# Nanobody design against a MoaD/ThiS family protein

This site, on a MoaD/ThiS family protein from Chloroflexota, mixes valines, isoleucines and prolines with polar groups and charges of both signs. A binder has to cover nonpolar surface while leaving those polar groups with either water or a partner. The structures and binding outcomes given here are computational estimates, and none has been measured.

Target sequence: MAPLHEVWIPPVHRDLTAGEERVQIEAATVGEIVAALDRRFPGMAARLTQGDALRPGIAVAVNGVISTRGLRQRLNEPCEIHFVPAISGGSASSA

Starting nanobody (VHH): EVQLLESGGGLVQPGGSLRLSCAASGFTFEKIIDSWVRQAPGKGPEWVSAINQKGDRTDYADSVKGRFTISRDNSKNTLYLQMNSLRAEDTAVYYCAKIVITPTYTVVYRGQGTLVTVSS

In silico complex, binder last:
């Protein structure tokens, strides 16, 4: 039985959700959250992921803490989920 | 004006310890996530550790778990990273970063970094 999470949609992606700021999603991992978001809002996975990882400029926060595990982060209780900018803007990542 | 200042870096032998500090000022935002990020020479940035605003939830990269401890002192508005059992691969510039979340935007503030060199 997967916990029900409150998932906050980044403002820049609310064009895909018709302005919805939050959605409720049952999932056991962050990867499952992204898959569920994409089923409900086609195109959302492409916004958040590249291959089997979060895009280089994106991190996920779980209950106010940045996860260092990305899509593999397990969610064993109801959580508040945010997708936030990675600090690569202040660091020269991947380029 | 928002400011972050890292300190405590330096040269240390393998197996040694360092304690990094990040002094913050000018932050008046309601929801903030604190973290340490490092960037080794020639590599991309790597999230090292994070702590929530209350200080009761933490996370660590697998590569540092058991060796590094993140903490905060809210009375001094200061974030810490205790680094023990240091290895050559821990050599990097270490940055503190604060993620500010509001209903309408999310922004990351980062300091200038402090260099940690682990070498025999």
């Amino acid at each position: 039985m997967a916990p029900l999470h409150e998932v906050w949609i980044p403002p820049v992606h609310r064009d895909l959700t018709a302005g919805e700021e939050r959605v409720q999603i049952e999932a056991a991992t962050v990867g499952e959250i992204v898959a569920a978001l994409d089923r409900r809002f086609p195109g959302m996975a492409a916004r958040l992921t590249q291959g089997d990882a979060l895009r280089p400029g994106i991190a996920v926060a779980v209950n106010g803490v940045i996860s260092t595990r990305g899509l593999r982060q397990r969610l064993n209780e109801p959580c508040e989920i945010h997708f936030v900018p990675a600090i690569s803007g202040g660091s020269a990542s991947s380029a | 004006e928002v400011q972050l200042l890292e300190s405590g870096g330096g040269l240390v032998q393998p197996g040694g310890s360092l304690r990094l500090s990040c002094a913050a000022s000018g932050f008046t935002f309601e929801k903030i996530i604190d973290s340490w990020v490092r960037q080794a020479p020639g590599k991309g940035p790597e999230w090292v550790s994070a702590i929530n605003q209350k200080g009761d939830r933490t996370d660590y990269a697998d590569s540092v778990k058991g060796r590094f401890t993140i903490s905060r002192d809210n009375s001094k508005n200061t974030l810490y990273l205790q680094m023990n059992s240091l290895r050559a691969e821990d050599t990097a510039v270490y940055y503190c970063a604060k993620i500010v979340i509001t209903p309408t935007y999310t922004v990351v503030y980062r300091g200038q970094g402090t260099l940690v060199t682990v070498s025999s």

Numbering is sequential along each chain, with no antibody scheme. Target residues are labelled as such, and all others belong to the binder. Each candidate is made from, and compared with, the parent sequence, meaning the best design so far.

1. The predicted binding outcome for I99L/Y105N, against the parent sequence, is a large loss. In CDR3, I99 rests against target I66 and V84, while Y105 only grazes target P11. The candidate cannot be placed reliably on the target, and this pair does not show which mutation is responsible.

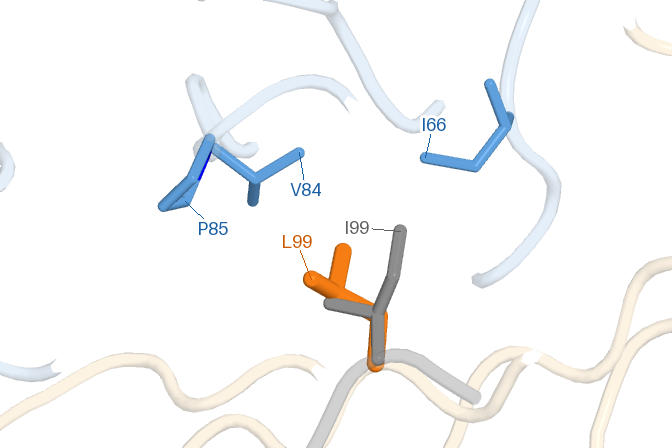
I99L near target I66, V84 and P85, with the old side chain gray, the new one orange and target residues blue. Dashes in these pictures mark polar contacts in a single prediction; the text goes by what most predictions agree on, which may be fewer bonds.

2. Checked in silico, T106N looks like an upgrade. The CDR3 threonine sits against target V84 and P85, whereas asparagine makes lighter contact spread over target P11, F83, V84 and P85. A polar side chain without a beta branch may suit this spot better. T106N joins the parent sequence.

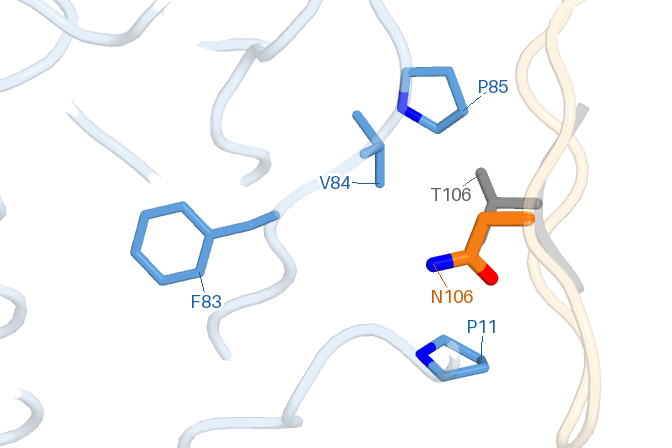
T106N beside target P11, F83, V84 and P85.

3. Once A50L is made, the binder is expected to grip far more loosely than the parent sequence. The methyl group of A50, in CDR2, already meets target V65 and I66. With leucine no dependable complex emerges, which suggests too little room for it.

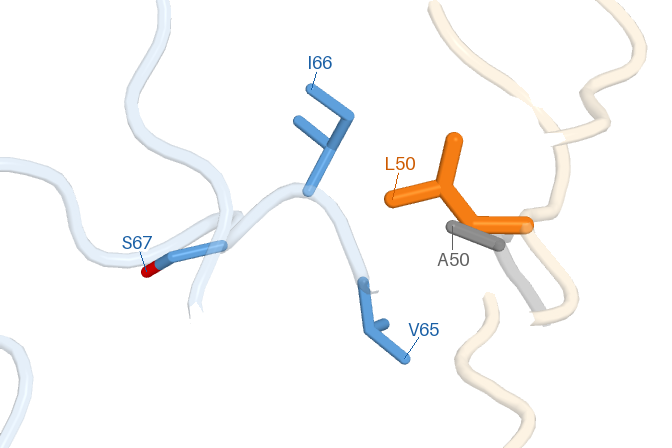
A50L beside target V65, I66 and S67.

4. Per the model, I101N probably lowers affinity sharply. I101, in CDR3, covers target H82 and V84, and without it the binder's placement becomes uncertain. An amide is likely a poor replacement for hydrocarbon against a ring and a valine.

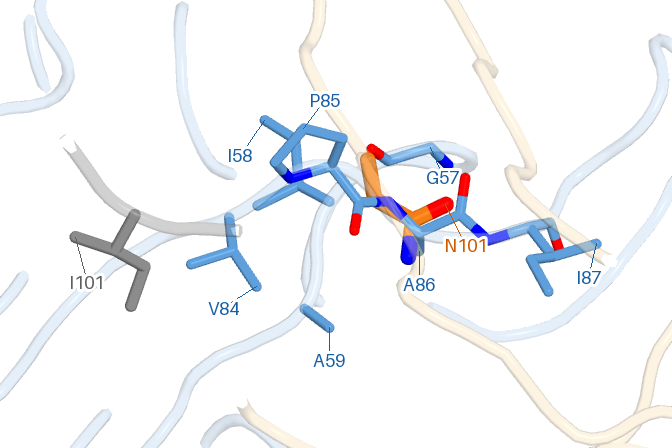
I101N, laid onto the earlier design's pose, with target residues including A59, V84, P85 and I87.

5. The R57S candidate's predicted engagement with the target fades. In CDR2, R57 lies against target N63 and forms a salt bridge with target E77. Serine, short and neutral, keeps neither contact and merely brushes target V65, which plausibly explains the loss.

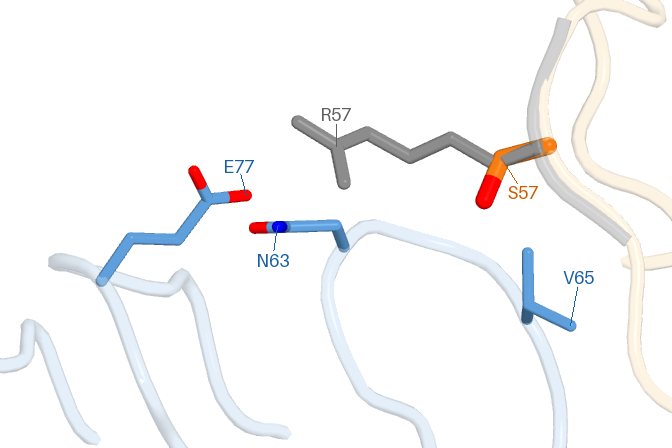
R57S with target N63, V65 and E77.

6. For T104Y/V107K, the computed binding outcome is a gain. Before and after, these CDR3 positions make only glancing contact, 104 with target P11 and 107 with target P85. The contacts do not explain the gain, and neither mutation can be credited alone. Both enter the parent sequence.

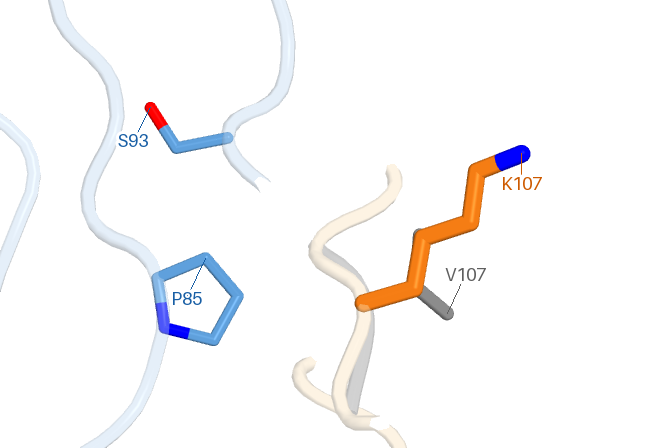
V107K near target P85 and S93.

7. In silico, I99D looks like a major downgrade. Isoleucine gives target I66 and V84 a nonpolar partner, while the aspartate candidate finds no convincing binding arrangement. Stripping water from a carboxylate beside those side chains is probably costly.

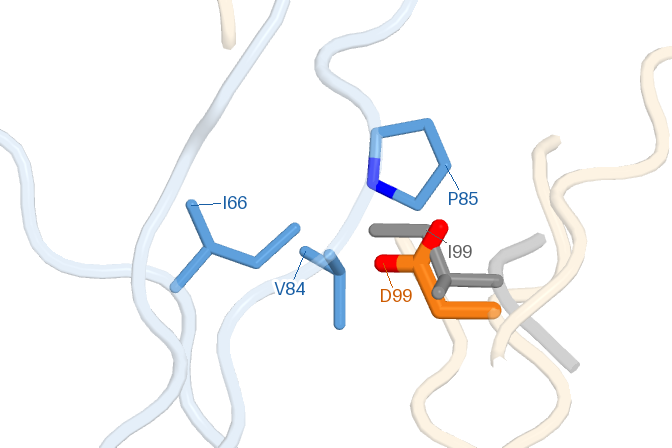
I99D near target I66, V84 and P85.

8. With I99L alone, the binder is predicted to hold the target much more loosely. The fit against target I66 and V84 gives way to an uncertain complex, even without the Y105N of candidate 1. Leucine matches isoleucine in size and hydrophobicity, so the position of the branch appears to matter.

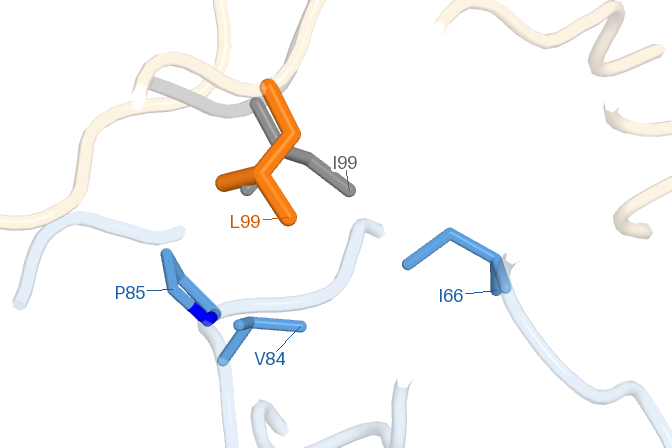
I99L near target I66, V84 and P85.

9. According to the model, Y104P probably reduces affinity. Proline sits more closely against target P11, W47 gains target I87, and R110 meets target G89 and hydrogen-bonds to its backbone. However, P45 loses target S88, and P103 loses its backbone hydrogen bond to target R14. A second consecutive proline may bend CDR3 away from that bond.

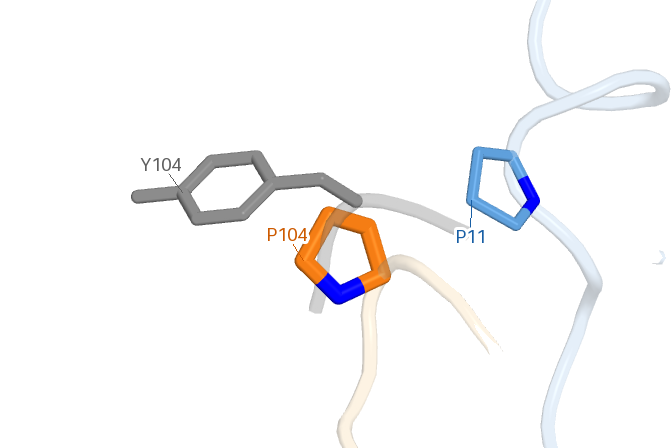
Y104P beside target P11.

10. The N106Y candidate's modelled engagement likely weakens. In the current parent sequence, N106 hydrogen-bonds to the backbone of target F83 and leans on target P85. Tyrosine spreads across target P10, P11, F83, V84 and P85 but gives up the bond, and the wider coverage apparently does not compensate.

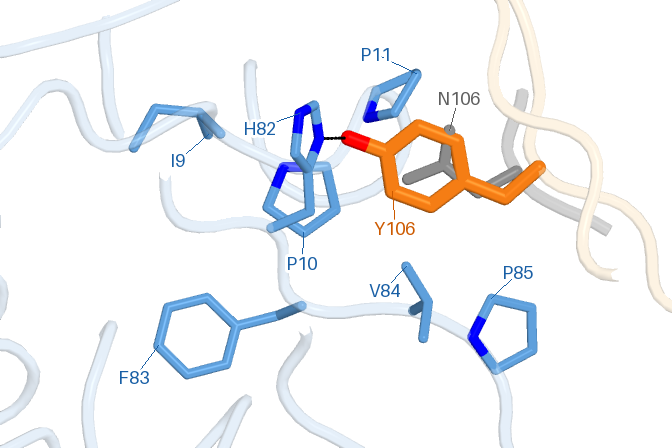
N106Y among target residues including P10, P11, F83, V84 and P85.

11. Relative to the parent sequence, the predicted result of V108H is a loss of binding. This CDR3 valine spans target P85 and I87, and histidine retains only the latter. P45 and A97 also lose target S88 and I87, respectively, so the larger, more polar ring may disturb the fit along this loop.

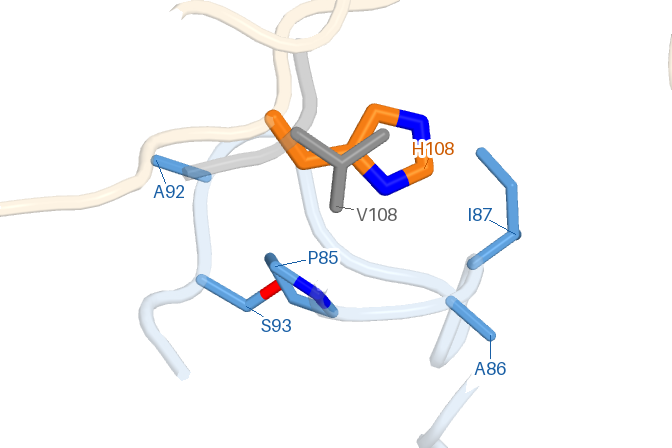
V108H with target P85, A86, I87, A92 and S93.

12. Evaluated computationally, P103W/N106V looks like a severe downgrade. In CDR3, W103 keeps the backbone bond to target R14 and reaches target E21, while framework W47 gains target I87. V106 lies against target V84 and P85 but cannot make asparagine's bond to target F83. That may contribute, though neither mutation is tested alone.

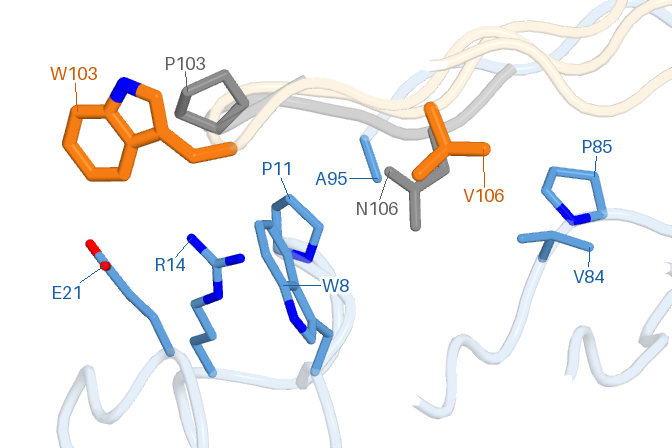
P103W/N106V with target residues including R14, E21, V84 and P85.

13. After I33Q, the binder's grip is expected to be far looser. I33, in CDR1, lies over target G64 and I66, and the glutamine candidate has no trustworthy docked position. A flexible polar side chain probably covers this nonpolar patch poorly.

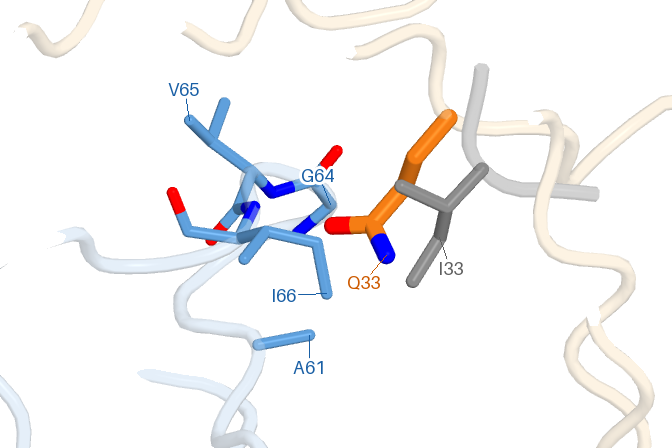
I33Q near target A61, G64, V65 and I66.

14. The model indicates that I51L/I101F probably cuts affinity steeply. Position 51, in CDR2, loses its faint contact with target G64 and V65. F101 still covers target H82 and V84, but the P103 backbone bond to target R14 disappears. The bulky ring may displace CDR3, although I51L could also contribute.

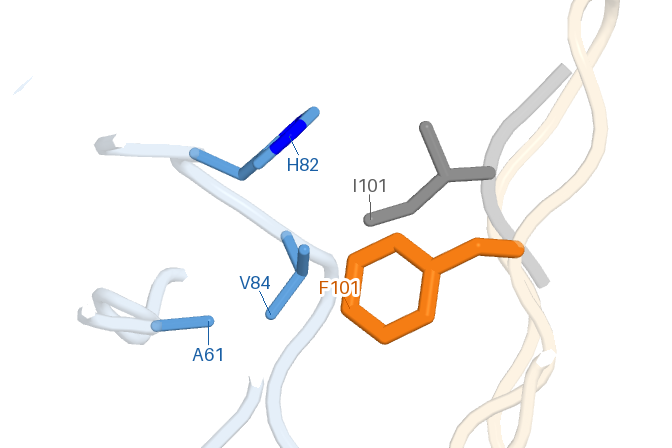
I101F beside target A61, H82 and V84.

15. The Y104W candidate's computed engagement likely remains steady. Either aromatic ring only skims target P11, so the larger one seems to add little. The parent sequence keeps Y104.

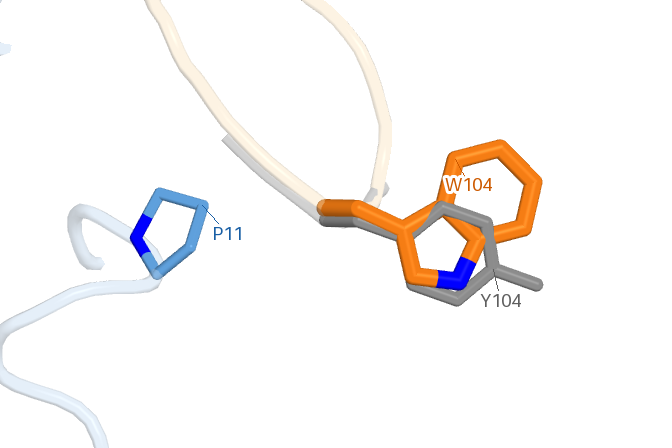
Y104W beside target P11.

16. The predicted binding outcome for A50G is a large gain. Alanine presses against target V65 and I66, whereas glycine scarcely reaches the valine. Elsewhere, I33 gains target A61, W47 gains target T68 and I99 gains target I87, while P45, W47 and N52 give up target I87, A86 and V65, respectively. Removing the methyl group may let the surfaces settle into a better fit. A50G is carried forward.

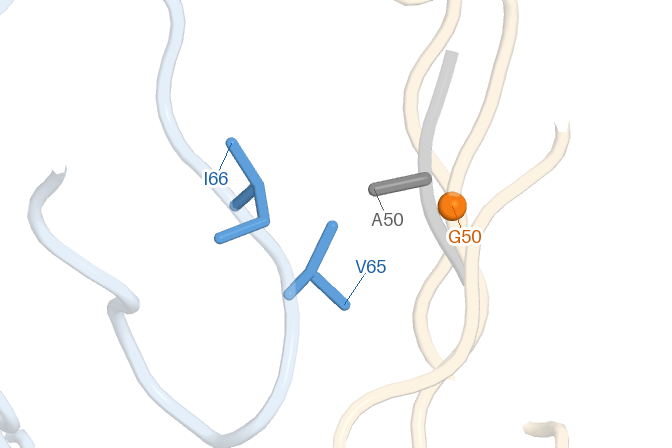
A50G beside target V65 and I66.

17. Checked in silico, S35G looks like a wash. This CDR1 position loses its marginal contact with target I66 and I87. W47 trades target T68 for target A59, D59 hydrogen-bonds to the backbone of target T68, and target I87 gains P45 but loses A97 and I99. These shifts seem to cancel, and S35 stays.

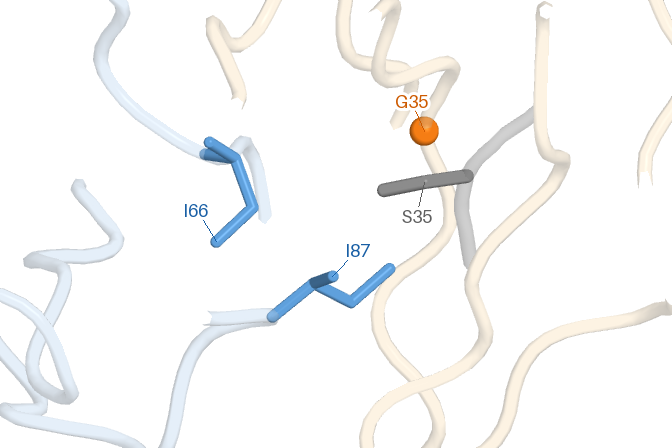
S35G near target I66 and I87.

18. Once G50P/K107M is made, the binder is predicted to grip much more loosely. Proline presses on target V65, I66 and T68, and the contacts gained with A50G vanish, although P45 and W47 pick up others. M107 grazes target P85, A92 and S93, where lysine has no consistent partner. Renewed crowding at position 50 would fit the earlier results, but K107M cannot be excluded.

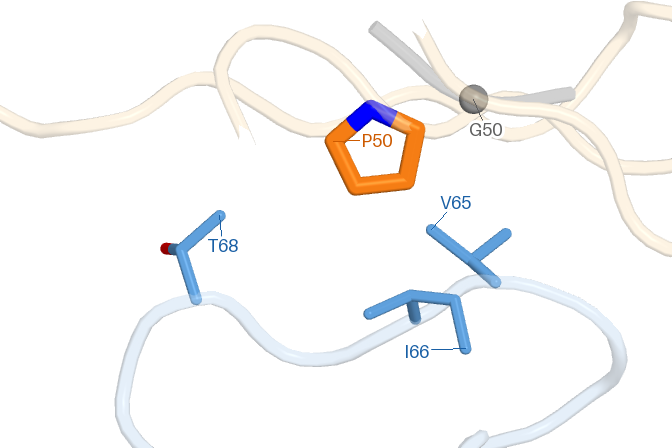
G50P beside target V65, I66 and T68.

19. Per the model, N52L/D59W probably lowers affinity greatly. In CDR2, N52 rests on target G64 and D59 lightly meets target V65 and I66. With both replaced by bulkier hydrophobic residues, no reliable complex is obtained, leaving the cause unresolved.

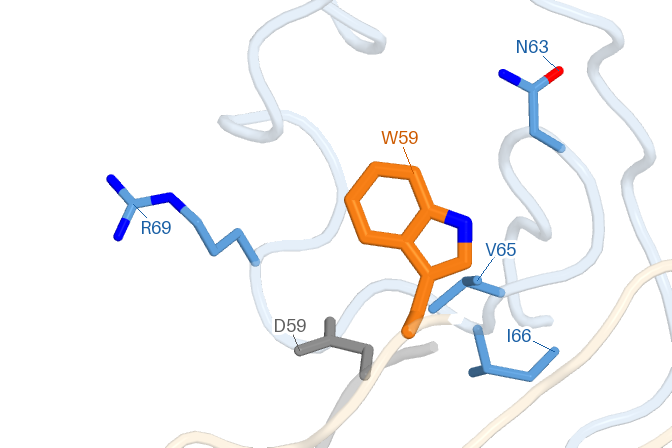
D59W near target N63, V65, I66 and R69.

The best design carries A50G/T104Y/T106N/V107K. Its interface is confidently modelled, and it is predicted to bind far better than the starting nanobody.

Final sequence: EVQLLESGGGLVQPGGSLRLSCAASGFTFEKIIDSWVRQAPGKGPEWVSGINQKGDRTDYADSVKGRFTISRDNSKNTLYLQMNSLRAEDTAVYYCAKIVITPYYNKVYRGQGTLVTVSS

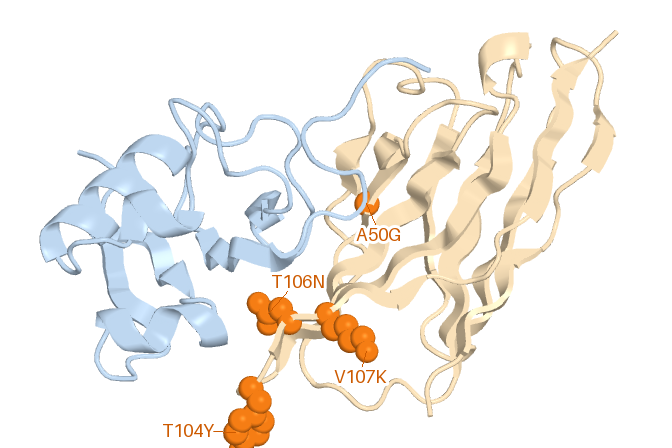
The final complex, with the target pale blue, the binder pale orange and side chains that differ from the start as orange spheres.

## What this target wants from a binder

The predictions favor a closely fitted core of beta-branched hydrophobic residues: I33 over target A61, G64 and I66; I99 against target I66, V84 and I87; I101 on target H82 and V84; and V108 on target P85. Framework V37 and W47 add cover for target I87 and I66, respectively, though neither is varied here. At position 50, glycine is clearly preferred.

Around that core, the predictions favor specific polar groups: R57 paired with target E77, a CDR3 backbone that lets P103 bond to target R14, and asparagine at 106, although its bond to target F83 is not present in every model. Position 104 accepts tyrosine or tryptophan, and the benefit of Y104 and K107 is shown only as a pair.

The predictions argue against polar or charged residues in the core, leucine at 99, bulk at 50, proline at 104 and tyrosine at 106. Candidates that add surface contact while giving up the hydrogen bond to target R14 or F83 are consistently predicted to bind less well.